Biochemist: What surface of the target does this binder cover?

Structural biologist: A mostly helical patch on a DUF2795 domain-containing protein from Oceanidesulfovibrio, where charged side chains surround a few hydrophobic ones. The structures and binding effects we discuss are computed, not measured, and may be mistaken.

Biochemist: The target sequence is: MSHYKPEEMAALSRYLKDANFPATRKSIMELAVENGAPERSLEALAKIPDRDYIHLDDVVEQVGSLHK

The starting nanobody, numbered sequentially along its chain, is: QVQLVESGGGVVQPGRSLRLSCAASGSLSGAIELGWYRQAPGKQRELVASIFVLDGEINYADSVKGRFTISRDNSKNTMYLQMNSLKPEDTAVYYCYAFLIVRRPDGSLGLGDYWGQGTQVTVSS

Take Asp55Ser+Leu109Arg+Asp113Glu. The binder's Asp55, in CDR2, pairs with the target's Lys47 and makes a backbone hydrogen bond to Glu43, whose like charge lies close. In CDR3, Leu109 grazes Val33 and Asp113 pairs with Lys26. Would ordering this mutant give me a better binder?

Structural biologist: Yes, a better one by prediction, so it becomes the incumbent, our best design so far. Ser55 gives up the salt bridge but adds a hydrogen bond to Glu43, probably relieving repulsion too. Arg109 lies against the target's Val33 and Gly36 and hydrogen-bonds to the backbones of Val33 and Ala37. Glu113 keeps the Lys26 salt bridge and adds packing. No single swap can claim the credit.

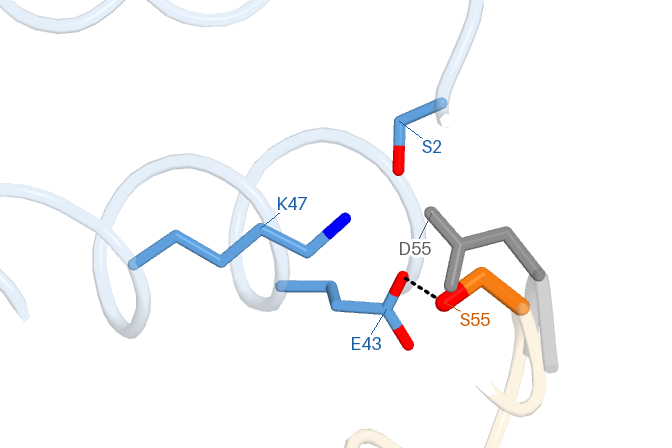
Asp55Ser near the target's Glu43 and Lys47, with the old side chain gray, the new one orange and target residues blue. These views use one predicted model apiece and draw its polar contacts as dashes; only those that persist from model to model count as bonds in the text.

Biochemist: Ser55 hydrogen-bonds to the target's Glu43. Tell me whether Ser55Asn affects binding.

Structural biologist: It seems to: predicted binding weakens. Asn55 only brushes Glu43 and Lys47, and the binder's Leu54 slips off Glu39. The longer amide apparently cannot reproduce serine's hydrogen-bond geometry.

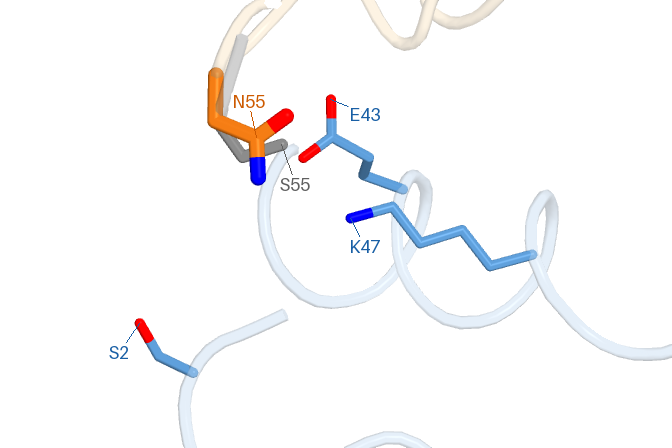
Ser55Asn beside the target's Glu43 and Lys47.

Biochemist: What happens with Phe52Asn+Arg109Asn? Phe52, in CDR2, rests on the target's Glu43, Ala46 and Lys47, while Arg109 holds the stretch from Val33 to Ala37.

Structural biologist: Predicted binding stays put, though the pose shifts. Asn52 bonds to the backbone of Ala46, and Asn109 to that of Ala37 while touching Leu42. The binder's Glu33 finds the target's Arg25 but also nears Asp50. New polar contacts may offset lost packing. The incumbent stays.

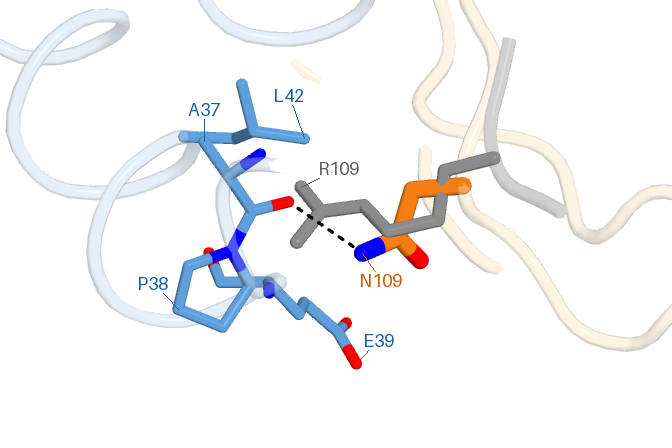
Arg109Asn near the target's Ala37 and Leu42, with the old binder laid onto the new pose.

Biochemist: Give a verdict on Leu54Ile+Ser55Gln+Arg109Lys. Leu54 lies against the target's Glu39 and Arg40 and, like Ser55, bonds to Glu43; Arg109 grips the target's backbone.

Structural biologist: Looser, in the model. Ile54 loses Arg40, and although Gln55 gains a hydrogen bond to Lys47, Lys109 merely skims Val33 and Glu34. Lysine keeps the charge but lacks arginine's broad array of hydrogen-bond donors, which may contribute.

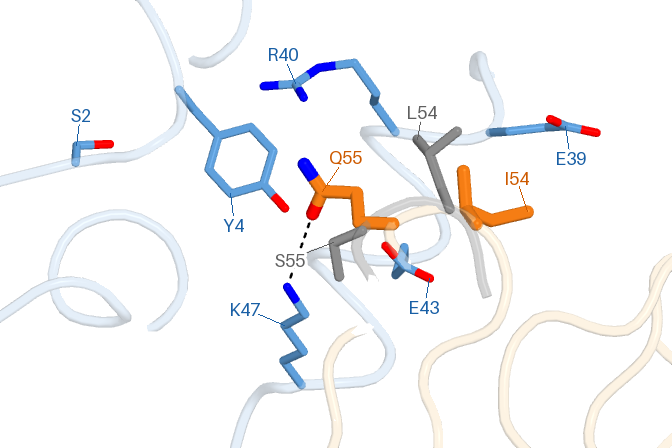
Ser55Gln and Leu54Ile near the target's Glu39, Arg40, Glu43 and Lys47.

Biochemist: Leu111, in CDR3, covers the target's Met29, Glu30 and Val33. Is Leu111Ile worth ordering?

Structural biologist: No, it is predicted to bind worse. Ile111 touches the same residues, but the binder's Arg109 loses its bond to Val33. Branching next to the backbone may nudge the loop out of place.

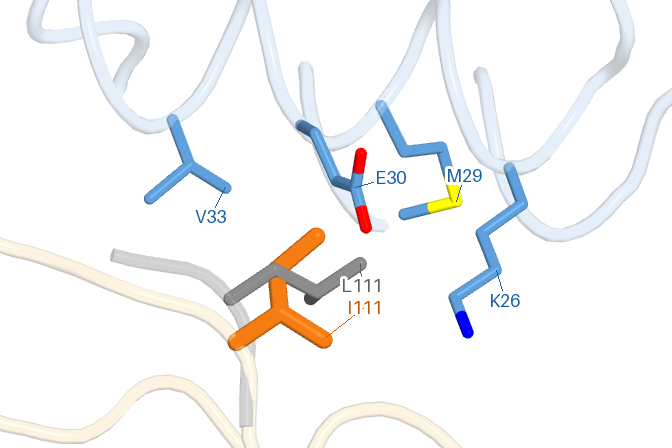
Leu111Ile against the target's Met29, Glu30 and Val33.

Biochemist: Does Phe52Lys affect binding? That ring spans the target's Glu43, Ala46 and Lys47.

Structural biologist: It seems to: predicted binding weakens sharply, and no reliable pose emerges. Losing the ring may not be the whole explanation, since asparagine is tolerated in the shifted mutant. A positive charge beside Lys47 could be the extra cost.

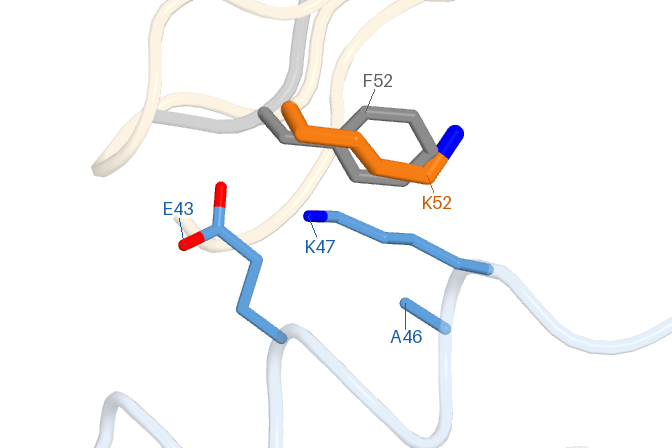
Phe52Lys with the target's Glu43, Ala46 and Lys47.

Biochemist: What happens with Ile32Asn+Phe52Tyr? Ile32, in CDR1, contacts the target's Leu42 and Glu43, and Phe52 covers Glu43, Ala46 and Lys47.

Structural biologist: Predicted binding drops a long way. Tyr52 keeps the ring's contacts, whereas Asn32 makes only glancing ones. I suspect the polar amide suits Leu42 poorly, though the swaps are not separated.

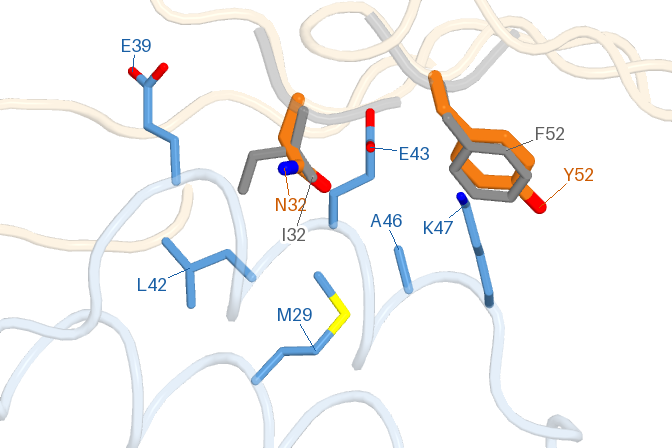
Phe52Tyr and Ile32Asn near the target's Leu42, Glu43, Ala46 and Lys47.

Biochemist: Your verdict on Glu33Val+Gly110His? The binder's Glu33, in CDR1, just reaches the target's Ala46, and Gly110, in CDR3, grazes the target's Val33.

Structural biologist: Tighter, by prediction, and this is the new incumbent. The binder's Val33 settles onto Ala46, while His110 only brushes the target's Val33 and Glu34. Replacing a carboxylate with a nonpolar group beside alanine plausibly helps, but either swap could be responsible. The gain comes despite the binder's Arg104 losing a salt bridge to Glu34.

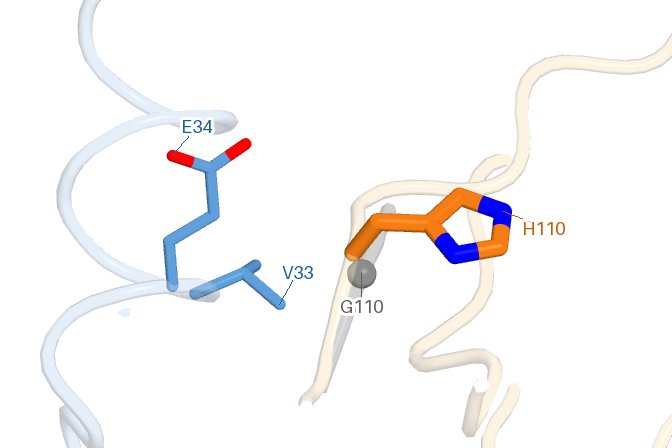
Gly110His near the target's Val33 and Glu34.

Biochemist: Would Ile32Ala+Leu54His give me a better binder? Ile32 sits on the target's Leu42, and Leu54 on Glu39 and Arg40.

Structural biologist: No, the prediction is a far worse one. Ala32 no longer reaches Leu42, His54 loses Arg40, and the binder's Phe52 comes off Ala46. Thinner packing across both loops is the likely cause.

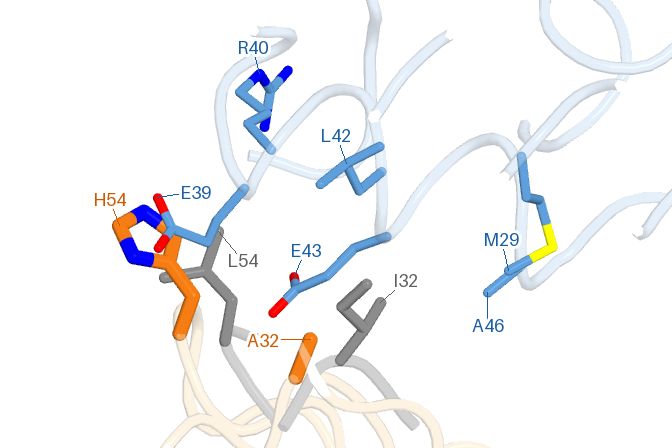
Leu54His and Ile32Ala near the target's Glu39, Arg40, Leu42 and Glu43.

Biochemist: Tell me whether Phe52Tyr+Val53Thr+Phe99Asp matters. Phe52 covers the target's Glu43, Ala46 and Lys47, Val53 grazes Glu43, and Phe99, in CDR3, leans on Met29.

Structural biologist: It doesn't appear to in the model, so the incumbent stands. Tyr52 preserves the packing, Thr53 stays peripheral, and Asp99 hardly meets Met29. The ring at 99 seems dispensable, and tyrosine's tolerance here points further toward Ile32Asn as the earlier problem.

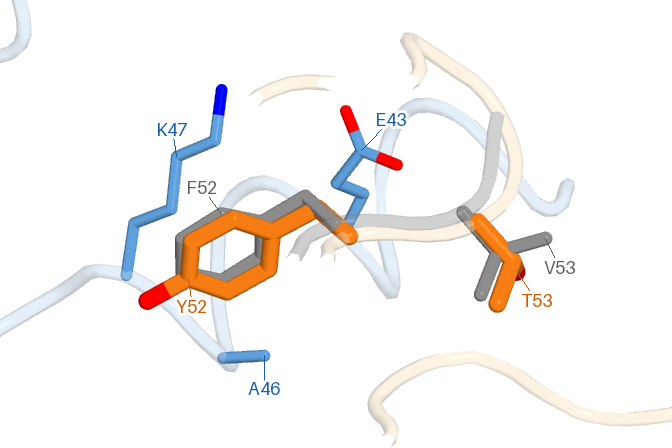
Phe52Tyr and Val53Thr beside the target's Glu43, Ala46 and Lys47.

Biochemist: What happens with Leu54Ile+Glu57Leu+Phe99Met? Leu54 contacts the target's Glu39, Arg40 and Glu43, Glu57 in CDR2 pairs with Lys47, and Phe99 touches Met29.

Structural biologist: Predicted binding holds about level, and nothing is carried forward. Ile54 loses Arg40 and the backbone bond to Glu43, Leu57 lies along Lys47, and Met99 keeps Met29. Packing against lysine's hydrocarbon stem may substitute for the salt bridge.

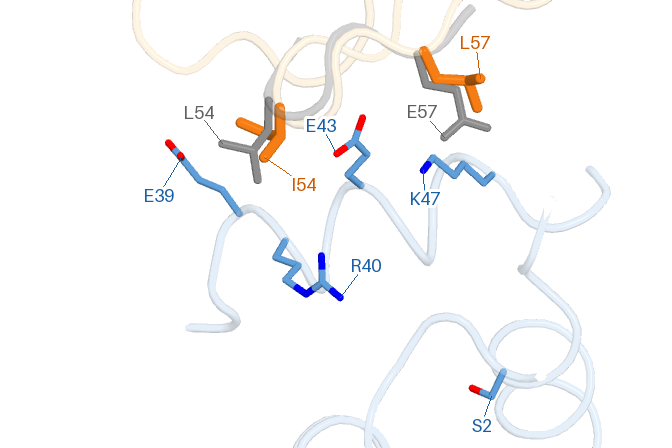
Leu54Ile and Glu57Leu near the target's Glu39, Arg40, Glu43 and Lys47.

Biochemist: Give a verdict on Glu57Trp+Arg109Trp+His110Ile. Glu57 pairs with the target's Lys47, Arg109 bonds to Val33 and Ala37, and His110 skims Val33 and Glu34.

Structural biologist: Much looser, as computed, with no trustworthy pose to inspect. Two bulky rings replace charged groups that made specific bonds, so crowding and lost polar contacts are both plausible.

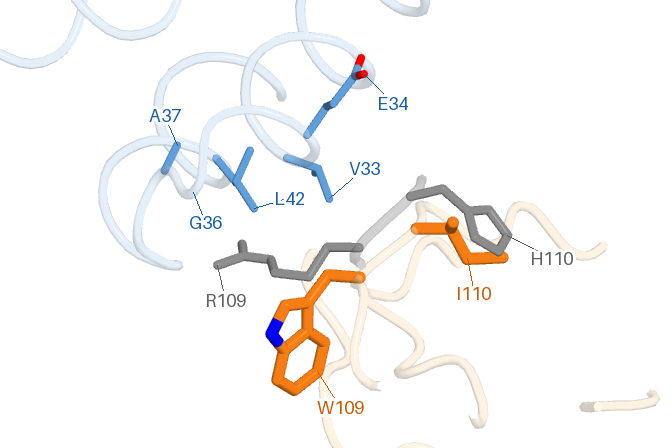
Arg109Trp and His110Ile with the target's Val33, Glu34, Gly36 and Ala37.

Biochemist: Should I order Val53Ile+Phe99Leu+Leu111Asn? Val53 grazes the target's Glu43, Phe99 rests on Met29, and Leu111 covers Met29, Glu30 and Val33.

Structural biologist: No, expect a worse binder. Ile53 remains marginal, Leu99 only brushes Met29, and Asn111 keeps just Glu30. Leaving the hydrophobic Met29 and Val33 less covered probably costs binding.

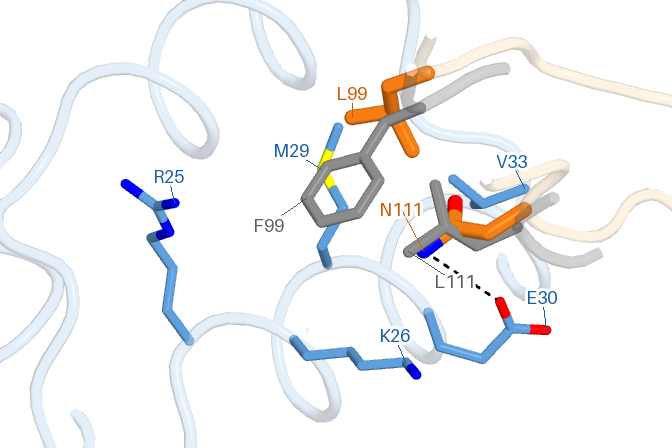
Leu111Asn and Phe99Leu near the target's Met29, Glu30 and Val33.

Biochemist: Does Ser55His+Arg109Lys+Leu111Asp affect binding? Ser55 bonds to the target's Glu43, Arg109 to Val33 and Ala37, and Leu111 lies over Met29, Glu30 and Val33.

Structural biologist: It seems to: predicted binding weakens greatly, and the model cannot place the binder with confidence. Aspartate would bring a negative charge against Glu30 and a hydrophobic patch, but with three contact sites changed, blame is uncertain.

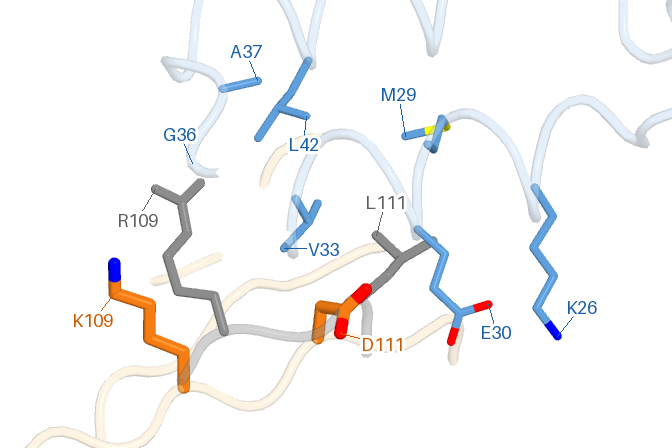
Arg109Lys and Leu111Asp near the target's Met29, Glu30, Val33 and Ala37, with the mutant laid onto the earlier design's pose.

Biochemist: What happens with Phe52Tyr+Phe99Leu+Leu111Val? Phe52 spans the target's Glu43, Ala46 and Lys47, Phe99 meets Met29, and Leu111 covers Met29, Glu30 and Val33.

Structural biologist: Predicted binding goes down. Tyr52 loses Ala46, while Leu99 holds Met29. Val111 gains Lys26 and a backbone bond to Glu30 but loses Val33, and the binder's Ile32 leaves Leu42. As with isoleucine, early branching at 111 may disturb the fit.

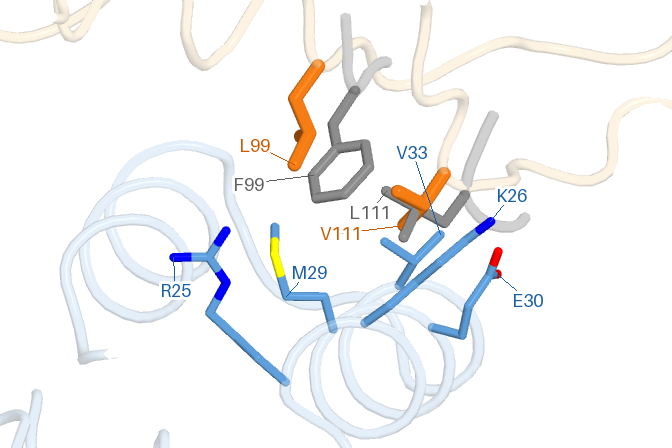
Leu111Val and Phe99Leu near the target's Lys26, Met29, Glu30 and Val33.

Biochemist: Your verdict on Ile32Val+Arg104Lys+Arg109Leu? Ile32 touches the target's Leu42, Arg104 in CDR3 grazes Glu34, and Arg109 bonds to Val33 and Ala37.

Structural biologist: Far looser, the model suggests, and it finds no dependable pose. Leucine's side chain cannot make arginine's hydrogen bonds, and valine has less reach toward Leu42. Either could matter.

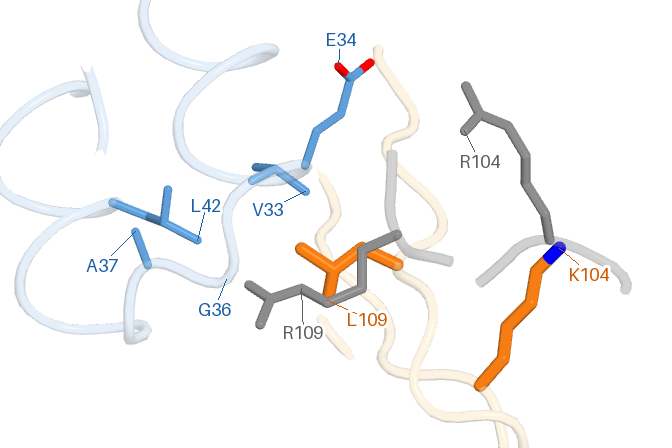
Arg109Leu and Arg104Lys near the target's Val33, Glu34 and Ala37, with the mutant laid onto the earlier design's pose.

Biochemist: Phe99 rests on the target's Met29. Would Phe99Leu alone give me a better binder?

Structural biologist: Yes, it is predicted to, and it becomes the incumbent. Leu99 touches the same Met29, so the contacts do not explain the gain. The earlier mutants carrying this swap probably suffer from their other changes, which in both include replacing Leu111.

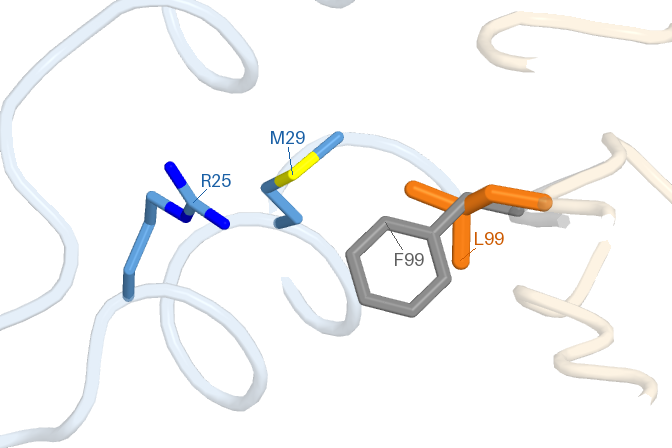
Phe99Leu beside the target's Arg25 and Met29.

Biochemist: Tell me whether Phe52Trp+Leu99Ile affects binding. Phe52 lies on the target's Glu43, Ala46 and Lys47, and Leu99 on Met29.

Structural biologist: It seems to: predicted binding weakens a great deal. Trp52 keeps those neighbors, but Ile99 has no lasting contact, and the binder's Arg109 loses its bond to Val33. Since aspartate is tolerated at 99 in another mutant, losing Met29 alone seems insufficient. The larger ring or isoleucine's branching may unsettle the fit.

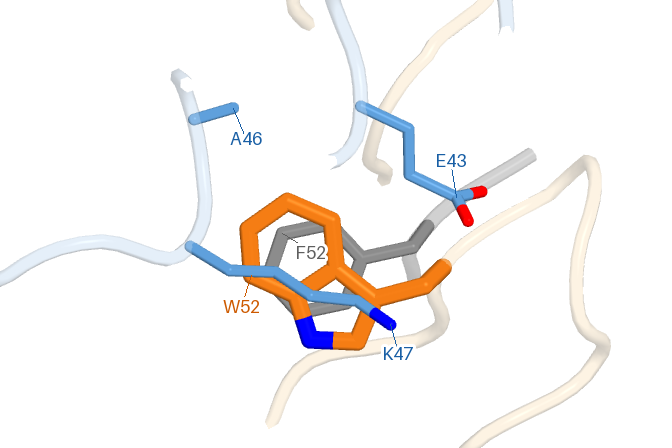
Phe52Trp against the target's Glu43, Ala46 and Lys47.

Biochemist: Which design is best overall?

Structural biologist: The one carrying Glu33Val+Asp55Ser+Phe99Leu+Leu109Arg+Gly110His+Asp113Glu. It is predicted to bind far better than the start, with a confidently modelled interface. Its sequence is: QVQLVESGGGVVQPGRSLRLSCAASGSLSGAIVLGWYRQAPGKQRELVASIFVLSGEINYADSVKGRFTISRDNSKNTMYLQMNSLKPEDTAVYYCYALLIVRRPDGSRHLGEYWGQGTQVTVSS

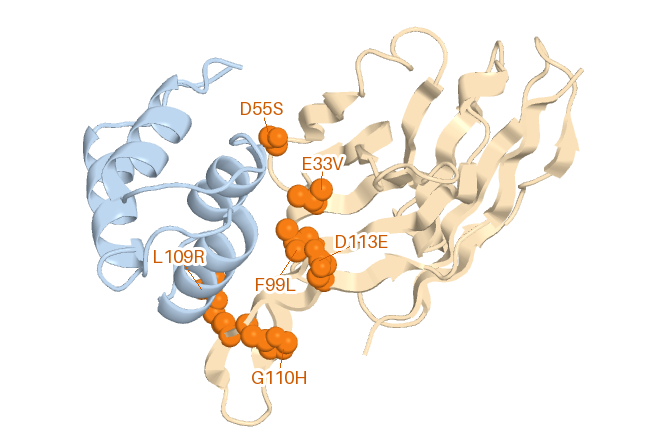
The final complex, with the target pale blue, the binder pale orange and side chains that differ from the start as orange spheres.

Biochemist: So what does this target want from a binder?

Structural biologist: The predictions favor hydrophobic cover surrounded by well-placed polar bonds. The binder's Leu111 and Leu99 cover the target's Met29, with Leu111 also reaching Val33, while Ile32 and Ile101 meet Leu42. Phenylalanine, or perhaps tyrosine, suits position 52 over Ala46, and Leu54 lies along Glu39 and Arg40.

Around these, they favor a small hydroxyl at 55 for Glu43, arginine at 109 for the backbone of Val33 and Ala37, and glutamate at 113 for Lys26. The binder's Val33 and His110 help as a pair, while position 53 and the salt bridge from Glu57 look negotiable.

The clearest things to avoid, from single swaps, are lysine at 52, asparagine at 55 and isoleucine at 111. With less certainty, because the swaps come in combinations, the predictions also disfavor smaller or polar residues at 32 and 111, tryptophan at 52, and lysine or hydrophobic residues at 109.